# Designing a minibinder for a Streptomyces I36 protein

How does a small protein grip a site that mixes an exposed strand edge, nonpolar side chains and acidic loops? The target, a peptidase inhibitor family I36 protein from Streptomyces, poses this problem: polar groups that give up water need new partners, while nonpolar ones need cover.

Target sequence: MTRTRPVKRLTTLLTALAVSLGTALATSTAAEAAPCRSGYFCVWTDANFEGMKIEHGGDDHWWEGDMSNEDSSWANHGISGPNVPDHVKIYDGRELIGDVTLCLAPGQEVGYDGGANDRGSSHTWSVGC

Starting binder, 63 residues: VSEKFKFKIESIEGRTIYVYDPDTDTGLSYTIPKDKELTDEELMEEFYELMKKYPKLAKRFQV

Predicted complex (target, then binder):
Amino acid sequence: MTRTRPVKRLTTLLTALAVSLGTALATSTAAEAAPCRSGYFCVWTDANFEGMKIEHGGDDHWWEGDMSNEDSSWANHGISGPNVPDHVKIYDGRELIGDVTLCLAPGQEVGYDGGANDRGSSHTWSVGC
Amino acid sequence: VSEKFKFKIESIEGRTIYVYDPDTDTGLSYTIPKDKELTDEELMEEFYELMKKYPKLAKRFQV
């Protein structure tokens, strides 16, 4: 019984969380859906869905030098369906070359990923990963 | 000869400029930090300066 140390998670935000919230309870700690249009894949230059945002309705096999290696948060708001390409695979090379840095399922939102941060250079919609 | 970008500006609301390219179905938005107070004109100018660093991305959203 006993050894369960209260992890800070609660204290952090969750208290917090708790916190945000009287007035902001849902606003700060519970993630609101990332501001990304339904049917789109969104990528931001800053973590936590901040900075410059690009919303993609389709593939982009050549992220302009502007976004290449600048992505820091991501949201897949693609519409799911049978045999629909509703997953997004992000590659660290252009033209879908190199490693897949992330594969996002429909509805998946990633506010930060140290392994994927600032690595993306192209993406494609796919039926699964 | 000077070069000016004319963008497909869809909206400017508060601290955010949004541009959209229907040909590629791609949107771009830029939001200034909360601790910055810019007029709409100043926000537009900051956006134009930002896009000079990204001429190929900017071209996607030019009129």

All structures and outcomes here are computed, not measured, with each substitution judged by how a structure prediction model scores the interface.

The binder's third strand pairs with the target, backbone to backbone: Asp25, Gly27 and Ser29 hydrogen-bond to target Gly57, Glu55 and Lys53, respectively. The binder's second helix lies against target Asp60, Glu64 and Asp66. Each mutant is compared with the parent, the best design so far, and replaces it only by scoring above it. Residues belong to the binder unless marked as the target's.

## Tyr20Phe, Thr26Tyr, Leu57Phe

Tyr20 grazes target Tyr40, Thr26 skims target Ile54, Glu55 and His56, and Leu57 rests against target Ile54, Glu64 and Asp66. What comes of phenylalanine in place of both Tyr20 and Leu57, with tyrosine in place of Thr26?

The mutant scores far below the parent and has no reliable pose. Added bulk may crowd the interface, but no substitution can be singled out.

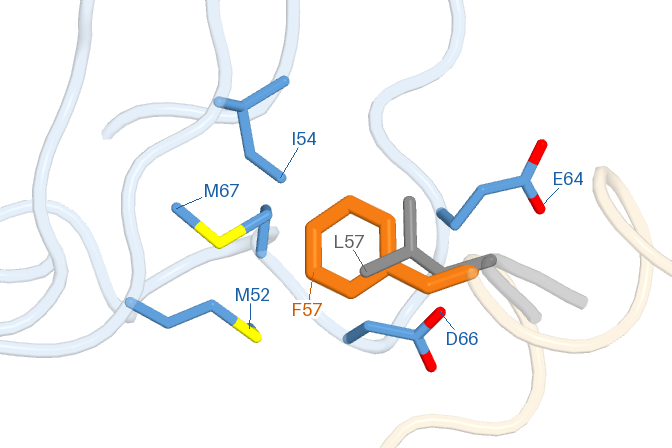
Phenylalanine (orange) in place of Leu57 (gray), laid onto the parent's pose near target Ile54, Glu64 and Asp66 (blue). Throughout, dashed lines are the polar contacts of just the one model drawn; the text follows the consensus of the predictions, so the two can differ.

## Ser29Thr, Lys56Gly

Ser29 pairs with target Lys53, and Lys56, in the second helix, leans on target Glu64. How does the binder fare with threonine in place of Ser29 and glycine in place of Lys56?

It scores about level with the parent, which stays. Thr29 keeps the pairing and packs against target Lys53, Gly56's backbone hydrogen-bonds to target Asp66, and Tyr18 bonds to target Arg37. These gains may offset the lost lysine contact.

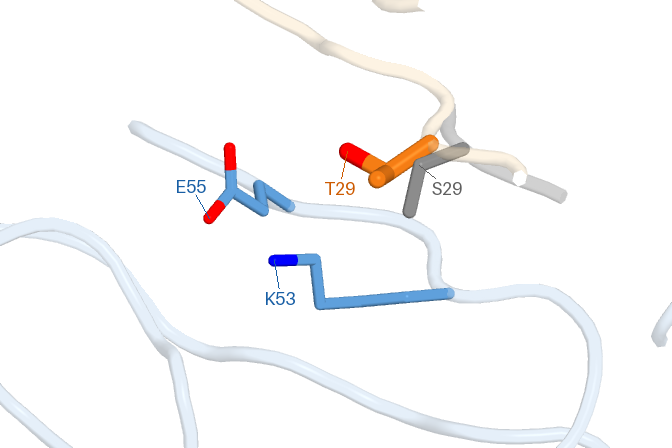
Threonine in place of Ser29, with target Lys53 and Glu55.

## Leu28Glu, Leu57Arg

Leu28, on the pairing strand, covers target Met52 and Ile54, and Leu57 shares that isoleucine. What about glutamate in place of Leu28 and arginine in place of Leu57?

The modelled interface deteriorates sharply, leaving no dependable placement. Burying charges against a nonpolar patch is probably costly.

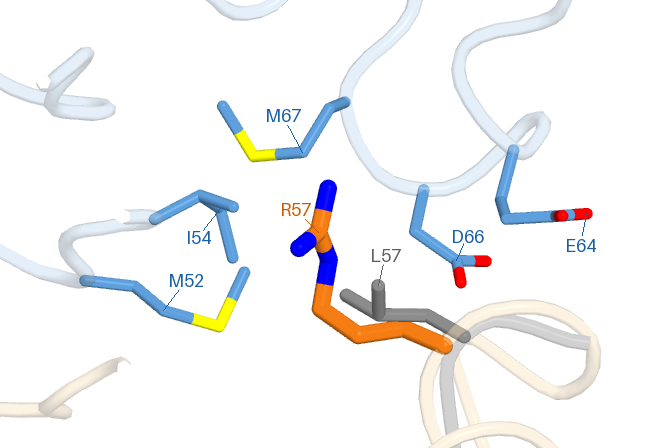
Arginine in place of Leu57, overlaid on the parent's pose near target Met52, Ile54 and Glu64.

## Glu37Lys, Tyr54Asn, Val63Glu

Of these loop residues, only Tyr54 has a steady partner, target Asp66. What follows from lysine in place of Glu37, asparagine in place of Tyr54 and glutamate in place of Val63?

This mutant scores far below the parent and cannot be placed with confidence. Loss of the tyrosine's packing is the likeliest cause.

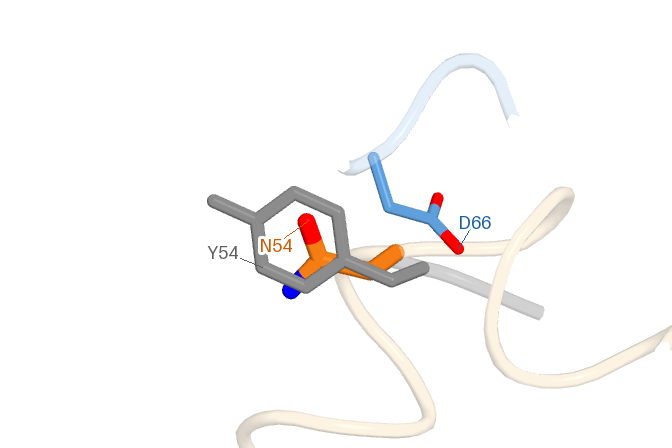
Asparagine in place of Tyr54, laid onto the parent's pose beside target Asp66.

## Thr26Lys, Thr31His, Leu57Ile

Thr26 skims the target strand, Thr31 has no steady partner, and Leu57 meets target Ile54, Glu64 and Asp66. What do lysine in place of Thr26, histidine in place of Thr31 and isoleucine in place of Leu57 do?

The modelled interface deteriorates, and the pose becomes uncertain. Isoleucine branches nearer the backbone and may fit less well, though either strand substitution could contribute.

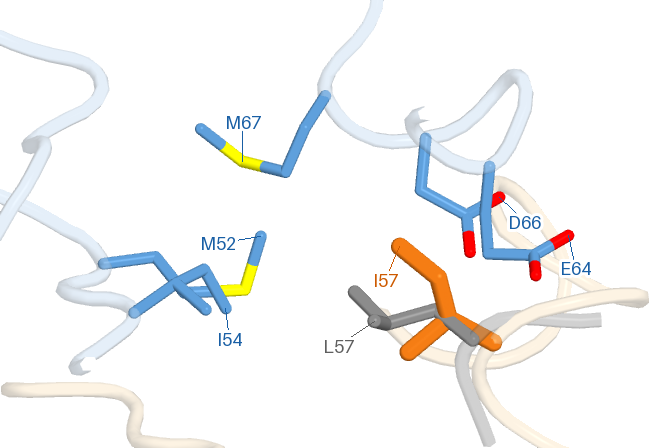
Isoleucine in place of Leu57, overlaid on the parent's pose near target Ile54, Glu64 and Asp66.

## Tyr54Asn, Gln62Lys

Tyr54 lies against target Asp66, while loop residue Gln62 makes no lasting contact. What happens with asparagine in place of Tyr54 and lysine in place of Gln62?

The result scores far below the parent, with no trustworthy pose. Asn54 now features in two steep declines, suggesting that it is too short for this spot.

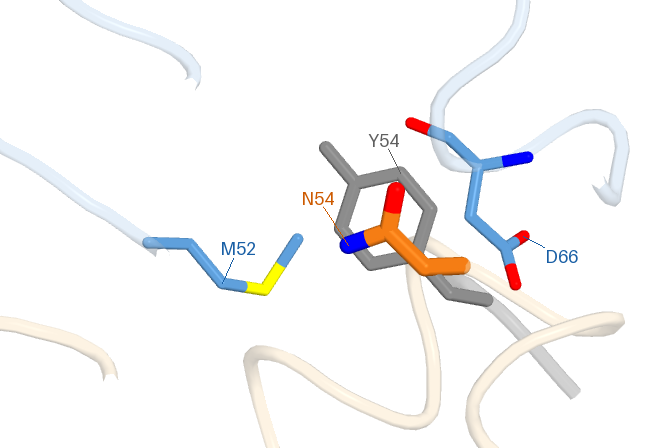
Asparagine in place of Tyr54, laid onto the parent's pose with target Met52 and Asp66.

## Tyr54Arg, Arg60Lys

Tyr54 touches target Asp66, and Arg60, in the second helix, forms salt bridges with target Asp60 and Glu64. How do arginine in place of Tyr54 and lysine in place of Arg60 compare?

The score is essentially unchanged, so neither is kept. Arg54 packs against target Met52 and Asp66, bonds to the latter's backbone and forms a salt bridge with target Glu70. Lys60 has no steady partner, and Lys56 and Leu57 leave target Glu64, so gains and losses plausibly cancel.

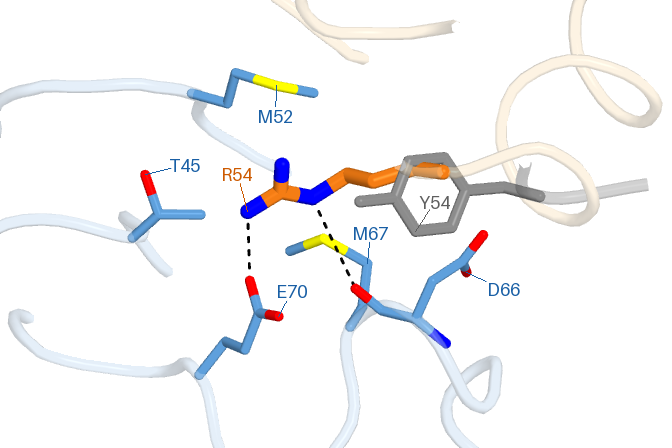
Arginine in place of Tyr54, with target Met52, Asp66 and Glu70.

## Thr26Tyr, Ser29Asp

Thr26 brushes the target strand, and Ser29 pairs with target Lys53. What is the effect of tyrosine in place of Thr26 and aspartate in place of Ser29?

The modelled interface deteriorates severely, and no convincing pose emerges. Aspartate, a poor strand former, may upset the pairing, but Tyr26 also appeared in an earlier steep decline.

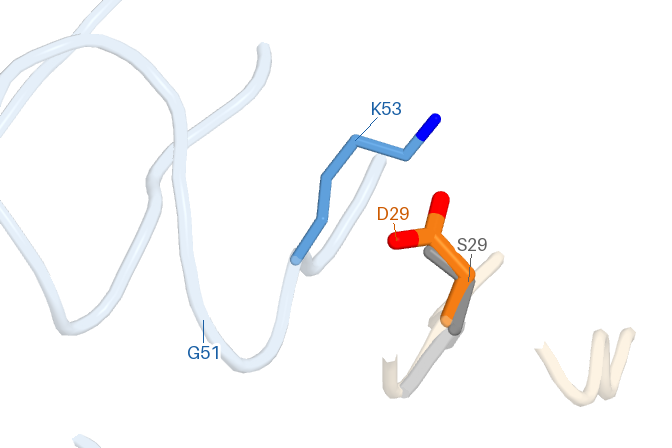
Aspartate in place of Ser29, overlaid on the parent's pose near target Gly51 and Lys53.

## Tyr20Val, Pro55Glu

Tyr20, on the second strand, grazes target Tyr40, and Pro55, in the second helix, grazes target Asp66. What about valine in place of Tyr20 and glutamate in place of Pro55?

The mutant scores below the parent. Glu55's backbone bonds to target Asp66, but Val20 loses contact and Arg60 loses its bridge to target Glu64. Valine may be too short, and glutamate unwelcome beside an acidic loop.

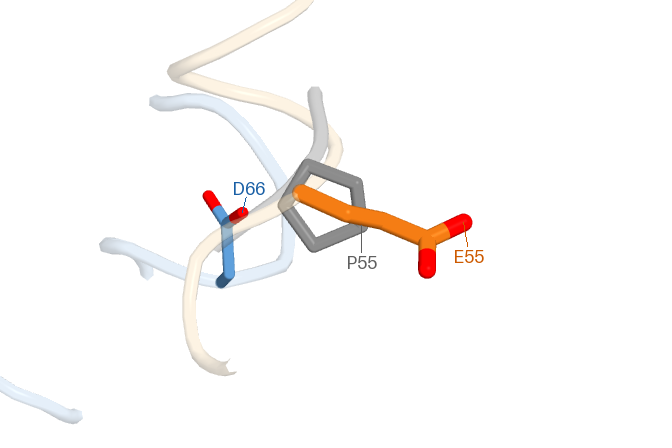
Glutamate in place of Pro55 near target Asp66, with the parent laid onto the new pose.

## Leu28Tyr, Tyr54Arg, Arg60Asn

Leu28 covers target Met52 and Ile54, Tyr54 meets target Asp66, and Arg60 bridges target Asp60 and Glu64. What results from tyrosine in place of Leu28, arginine in place of Tyr54 and asparagine in place of Arg60?

Scoring far below the parent, this mutant has no reliable pose. Arg54 was tolerated earlier, so suspicion falls on crowding at position 28 or the lost charge at 60.

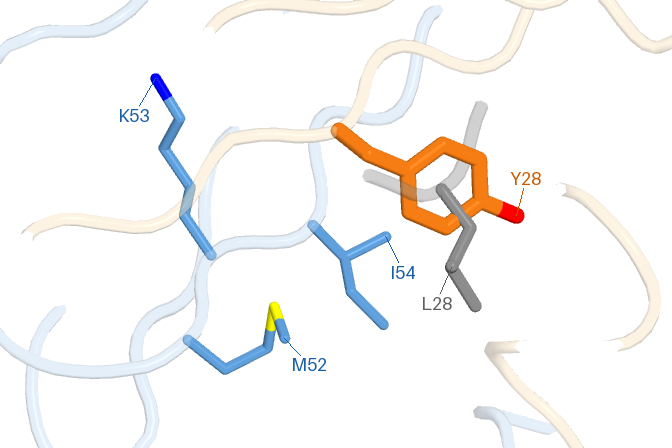
Tyrosine in place of Leu28, with target Met52, Lys53 and Ile54.

## Thr26Ile, Arg60Lys

Thr26 skims the target strand, while Arg60 pairs with target Asp60 and Glu64. Where do isoleucine in place of Thr26 and lysine in place of Arg60 lead?

The modelled interface deteriorates. Ile26 makes only glancing contacts, and Lys60 touches target Glu64 without a salt bridge. Lysine seems a poor stand-in for arginine's broad, charged head.

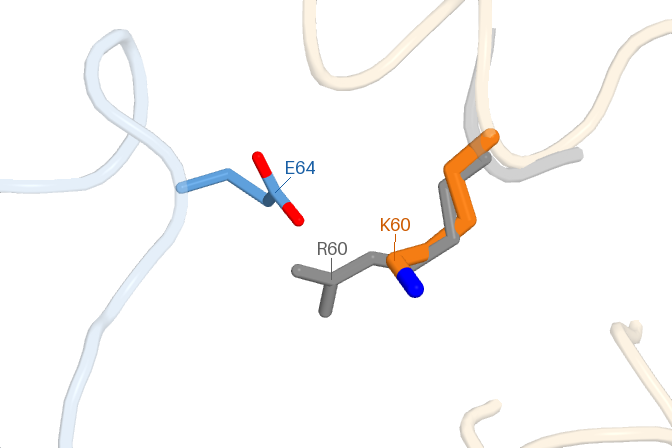
Lysine in place of Arg60 near target Glu64, with the parent laid onto the new pose.

## Tyr20Phe, Lys56Gly

Tyr20 just reaches target Tyr40, and Lys56 leans on target Glu64. What do phenylalanine in place of Tyr20 and glycine in place of Lys56 bring?

The mutant scores above the parent and replaces it. Phe20 settles against target Tyr40, while Gly56 brushes target Glu64 and Asp66. Since Gly56 appeared in a neutral mutant, aromatic packing is the likelier contributor, though neither is tested alone.

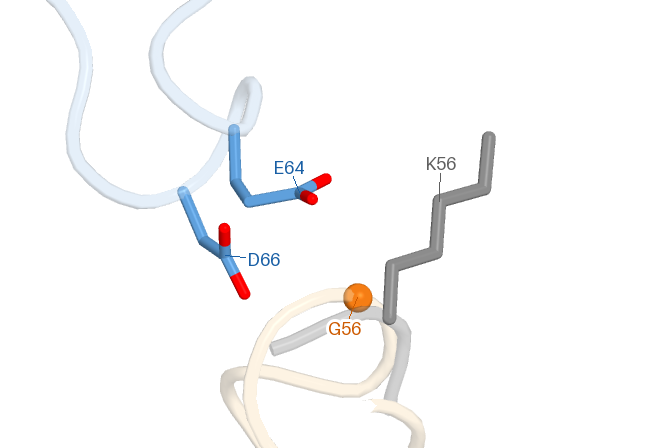
Glycine in place of Lys56 near target Glu64 and Asp66, with the previous parent laid onto the new pose.

## Lys53Asn, Tyr54Arg, Gly56Asp

Lys53, in the first helix, and Gly56 brush the target's acidic loop, and Tyr54 now rests on target Met52 and Asp66. What of asparagine in place of Lys53, arginine in place of Tyr54 and aspartate in place of Gly56?

The modelled interface deteriorates greatly. Asn53 loses contact, Arg54 retains only target Met52, and Asp56 sits close to target Glu64 and Asp66. Repulsion between like charges is the probable cause.

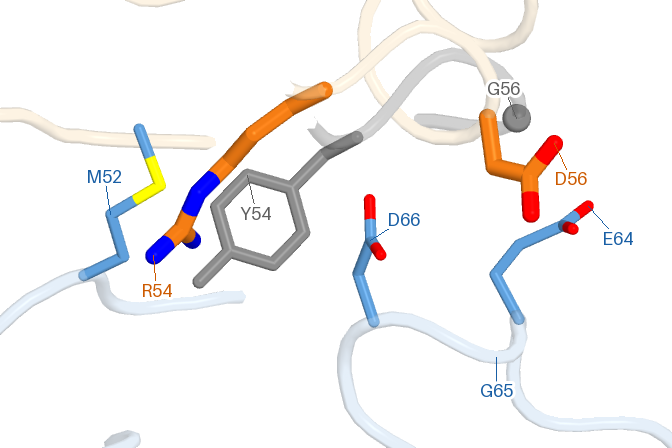
Arginine in place of Tyr54 and aspartate in place of Gly56, with target Met52, Glu64 and Asp66.

## Glu37Ala, Leu57Phe

Glu37 has no steady partner, whereas Leu57 contacts target Met52, Ile54, Glu64 and Asp66. How do alanine in place of Glu37 and phenylalanine in place of Leu57 fare?

The score holds about even, and the parent stays. Phe57 keeps those neighbours and adds target Thr45 and Met67. The ring apparently fits, but the contacts do not explain the lack of gain.

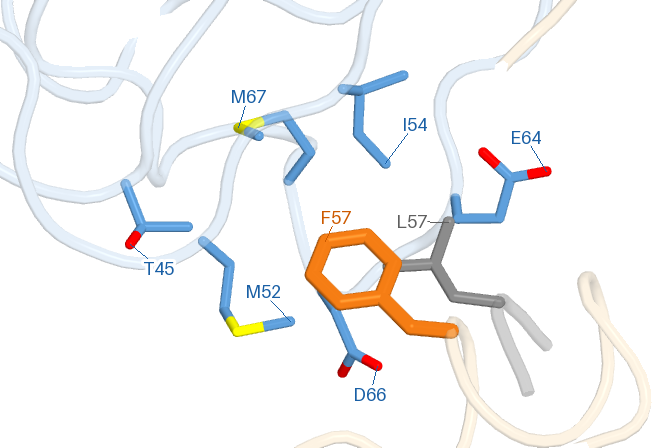
Phenylalanine in place of Leu57, with target Thr45, Met52, Ile54 and Met67.

## Ile12Val, Phe20Lys

Ile12, on the first strand, makes no lasting contact, and Phe20 lies against target Tyr40. What happens with valine in place of Ile12 and lysine in place of Phe20?

This mutant scores far below the parent. Neither new residue holds the target, which points to the lost aromatic packing.

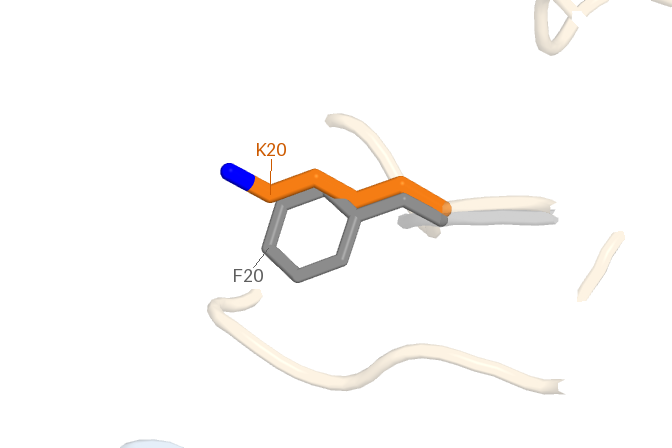
Lysine in place of Phe20, with the parent laid onto the new pose and no target residue near enough to draw.

## Arg15Asn, Thr26Ile, Tyr54Arg

Loop residue Arg15 has no steady partner, Thr26 skims the target strand, and Tyr54 rests on target Met52 and Asp66. What follows from asparagine in place of Arg15, isoleucine in place of Thr26 and arginine in place of Tyr54?

The modelled interface improves, and all three carry forward. Ile26 packs against target His56, Arg54 keeps the tyrosine's neighbours and bonds to target Asp66's backbone, and Tyr30 gains target Gly51 and Met52. Asn15 stays free, and Arg60 loses target Asp60. Arginine plausibly suits the acidic surroundings, but its effect is not isolated.

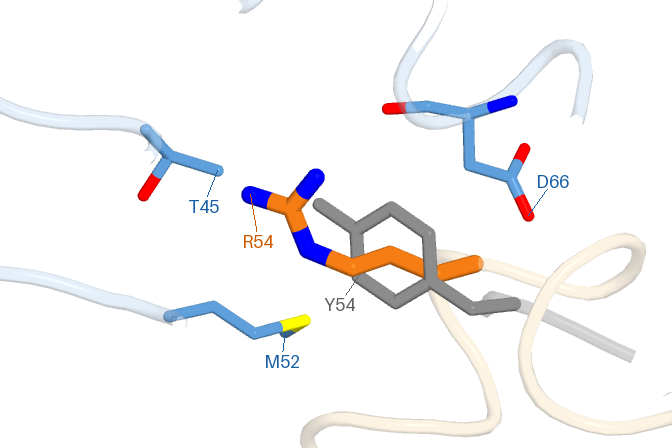
Arginine in place of Tyr54, with target Thr45, Met52 and Asp66.

## Ile26Thr, Lys34Ser

Ile26 sits against target His56, while loop residue Lys34 makes no steady contact. What about threonine in place of Ile26 and serine in place of Lys34?

The mutant scores above the parent and succeeds it. Thr26 only skims the target, Ser34 stays free, and Arg60 regains its bridge to target Asp60. That bridge may help, though the substituted residues' own contacts offer no explanation.

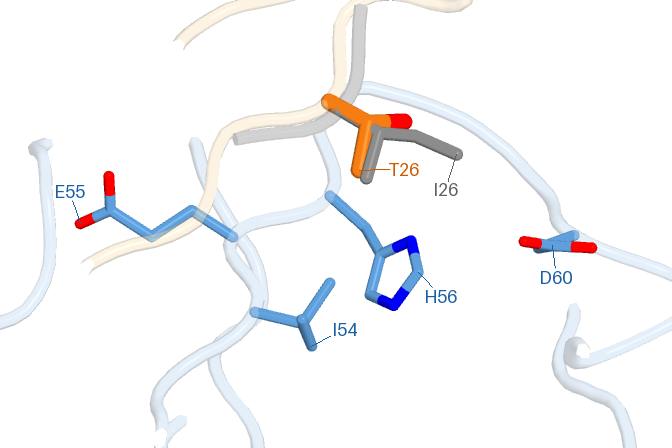
Threonine in place of Ile26, with target Ile54, Glu55, His56 and Asp60.

## Thr26Ile, Met51Leu

Thr26 brushes the target strand, and Met51, in the first helix, grazes target Met52. What comes of isoleucine in place of Thr26 and leucine in place of Met51?

The modelled interface deteriorates steeply. Ile26 touches only lightly and Leu51 loses contact. Although Arg60 gains a bridge to target Asp66, Leu57 leaves target Ile54 and Glu64, and Tyr30 leaves target Gly51. Leu51 may shift the helices, but Ile26 could share the blame.

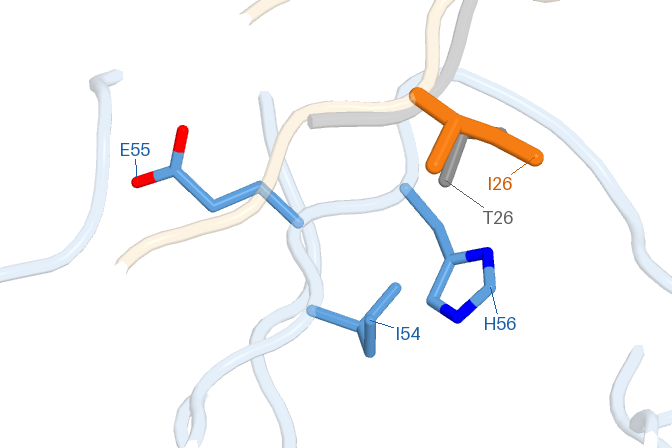
Isoleucine in place of Thr26, with target Ile54, Glu55 and His56.

## What this target wants

The best design scores far above the start and has a confidently predicted interface. It carries asparagine in place of Arg15, phenylalanine in place of Tyr20, serine in place of Lys34, arginine in place of Tyr54 and glycine in place of Lys56.

Final binder: VSEKFKFKIESIEGNTIYVFDPDTDTGLSYTIPSDKELTDEELMEEFYELMKKRPGLAKRFQV

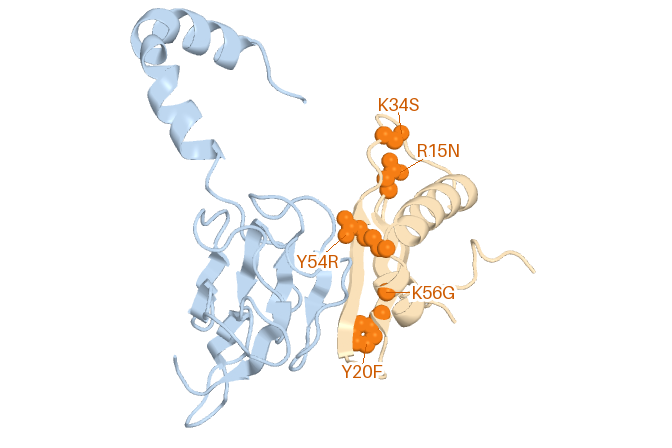
The final complex, with the target pale blue, the binder pale orange and side chains that differ from the start as orange spheres.

The predictions favor a strand paired through binder positions 25, 27 and 29, with nonpolar cover for target Met52 and Ile54: leucine at 28 and leucine or phenylalanine at 57, assisted by Tyr30. Phenylalanine at 20 suits target Tyr40 and Arg37, and Glu10 pairs with that arginine. Along the target's acidic loop, they favor Arg54 by target Asp66 and Glu70, Arg60 bridging target Asp60 and Glu64, and backbone bonds from Gly56 and Leu57 to target Asp66.

Because substitutions come in groups, the warnings are inferences. The predictions disfavor valine or lysine at 20, tyrosine at 26 or 28, charges at 28 and 57, aspartate at 29, asparagine at 54, giving up Arg60, and acidic side chains at 55 or 56, beside the target's own carboxylates.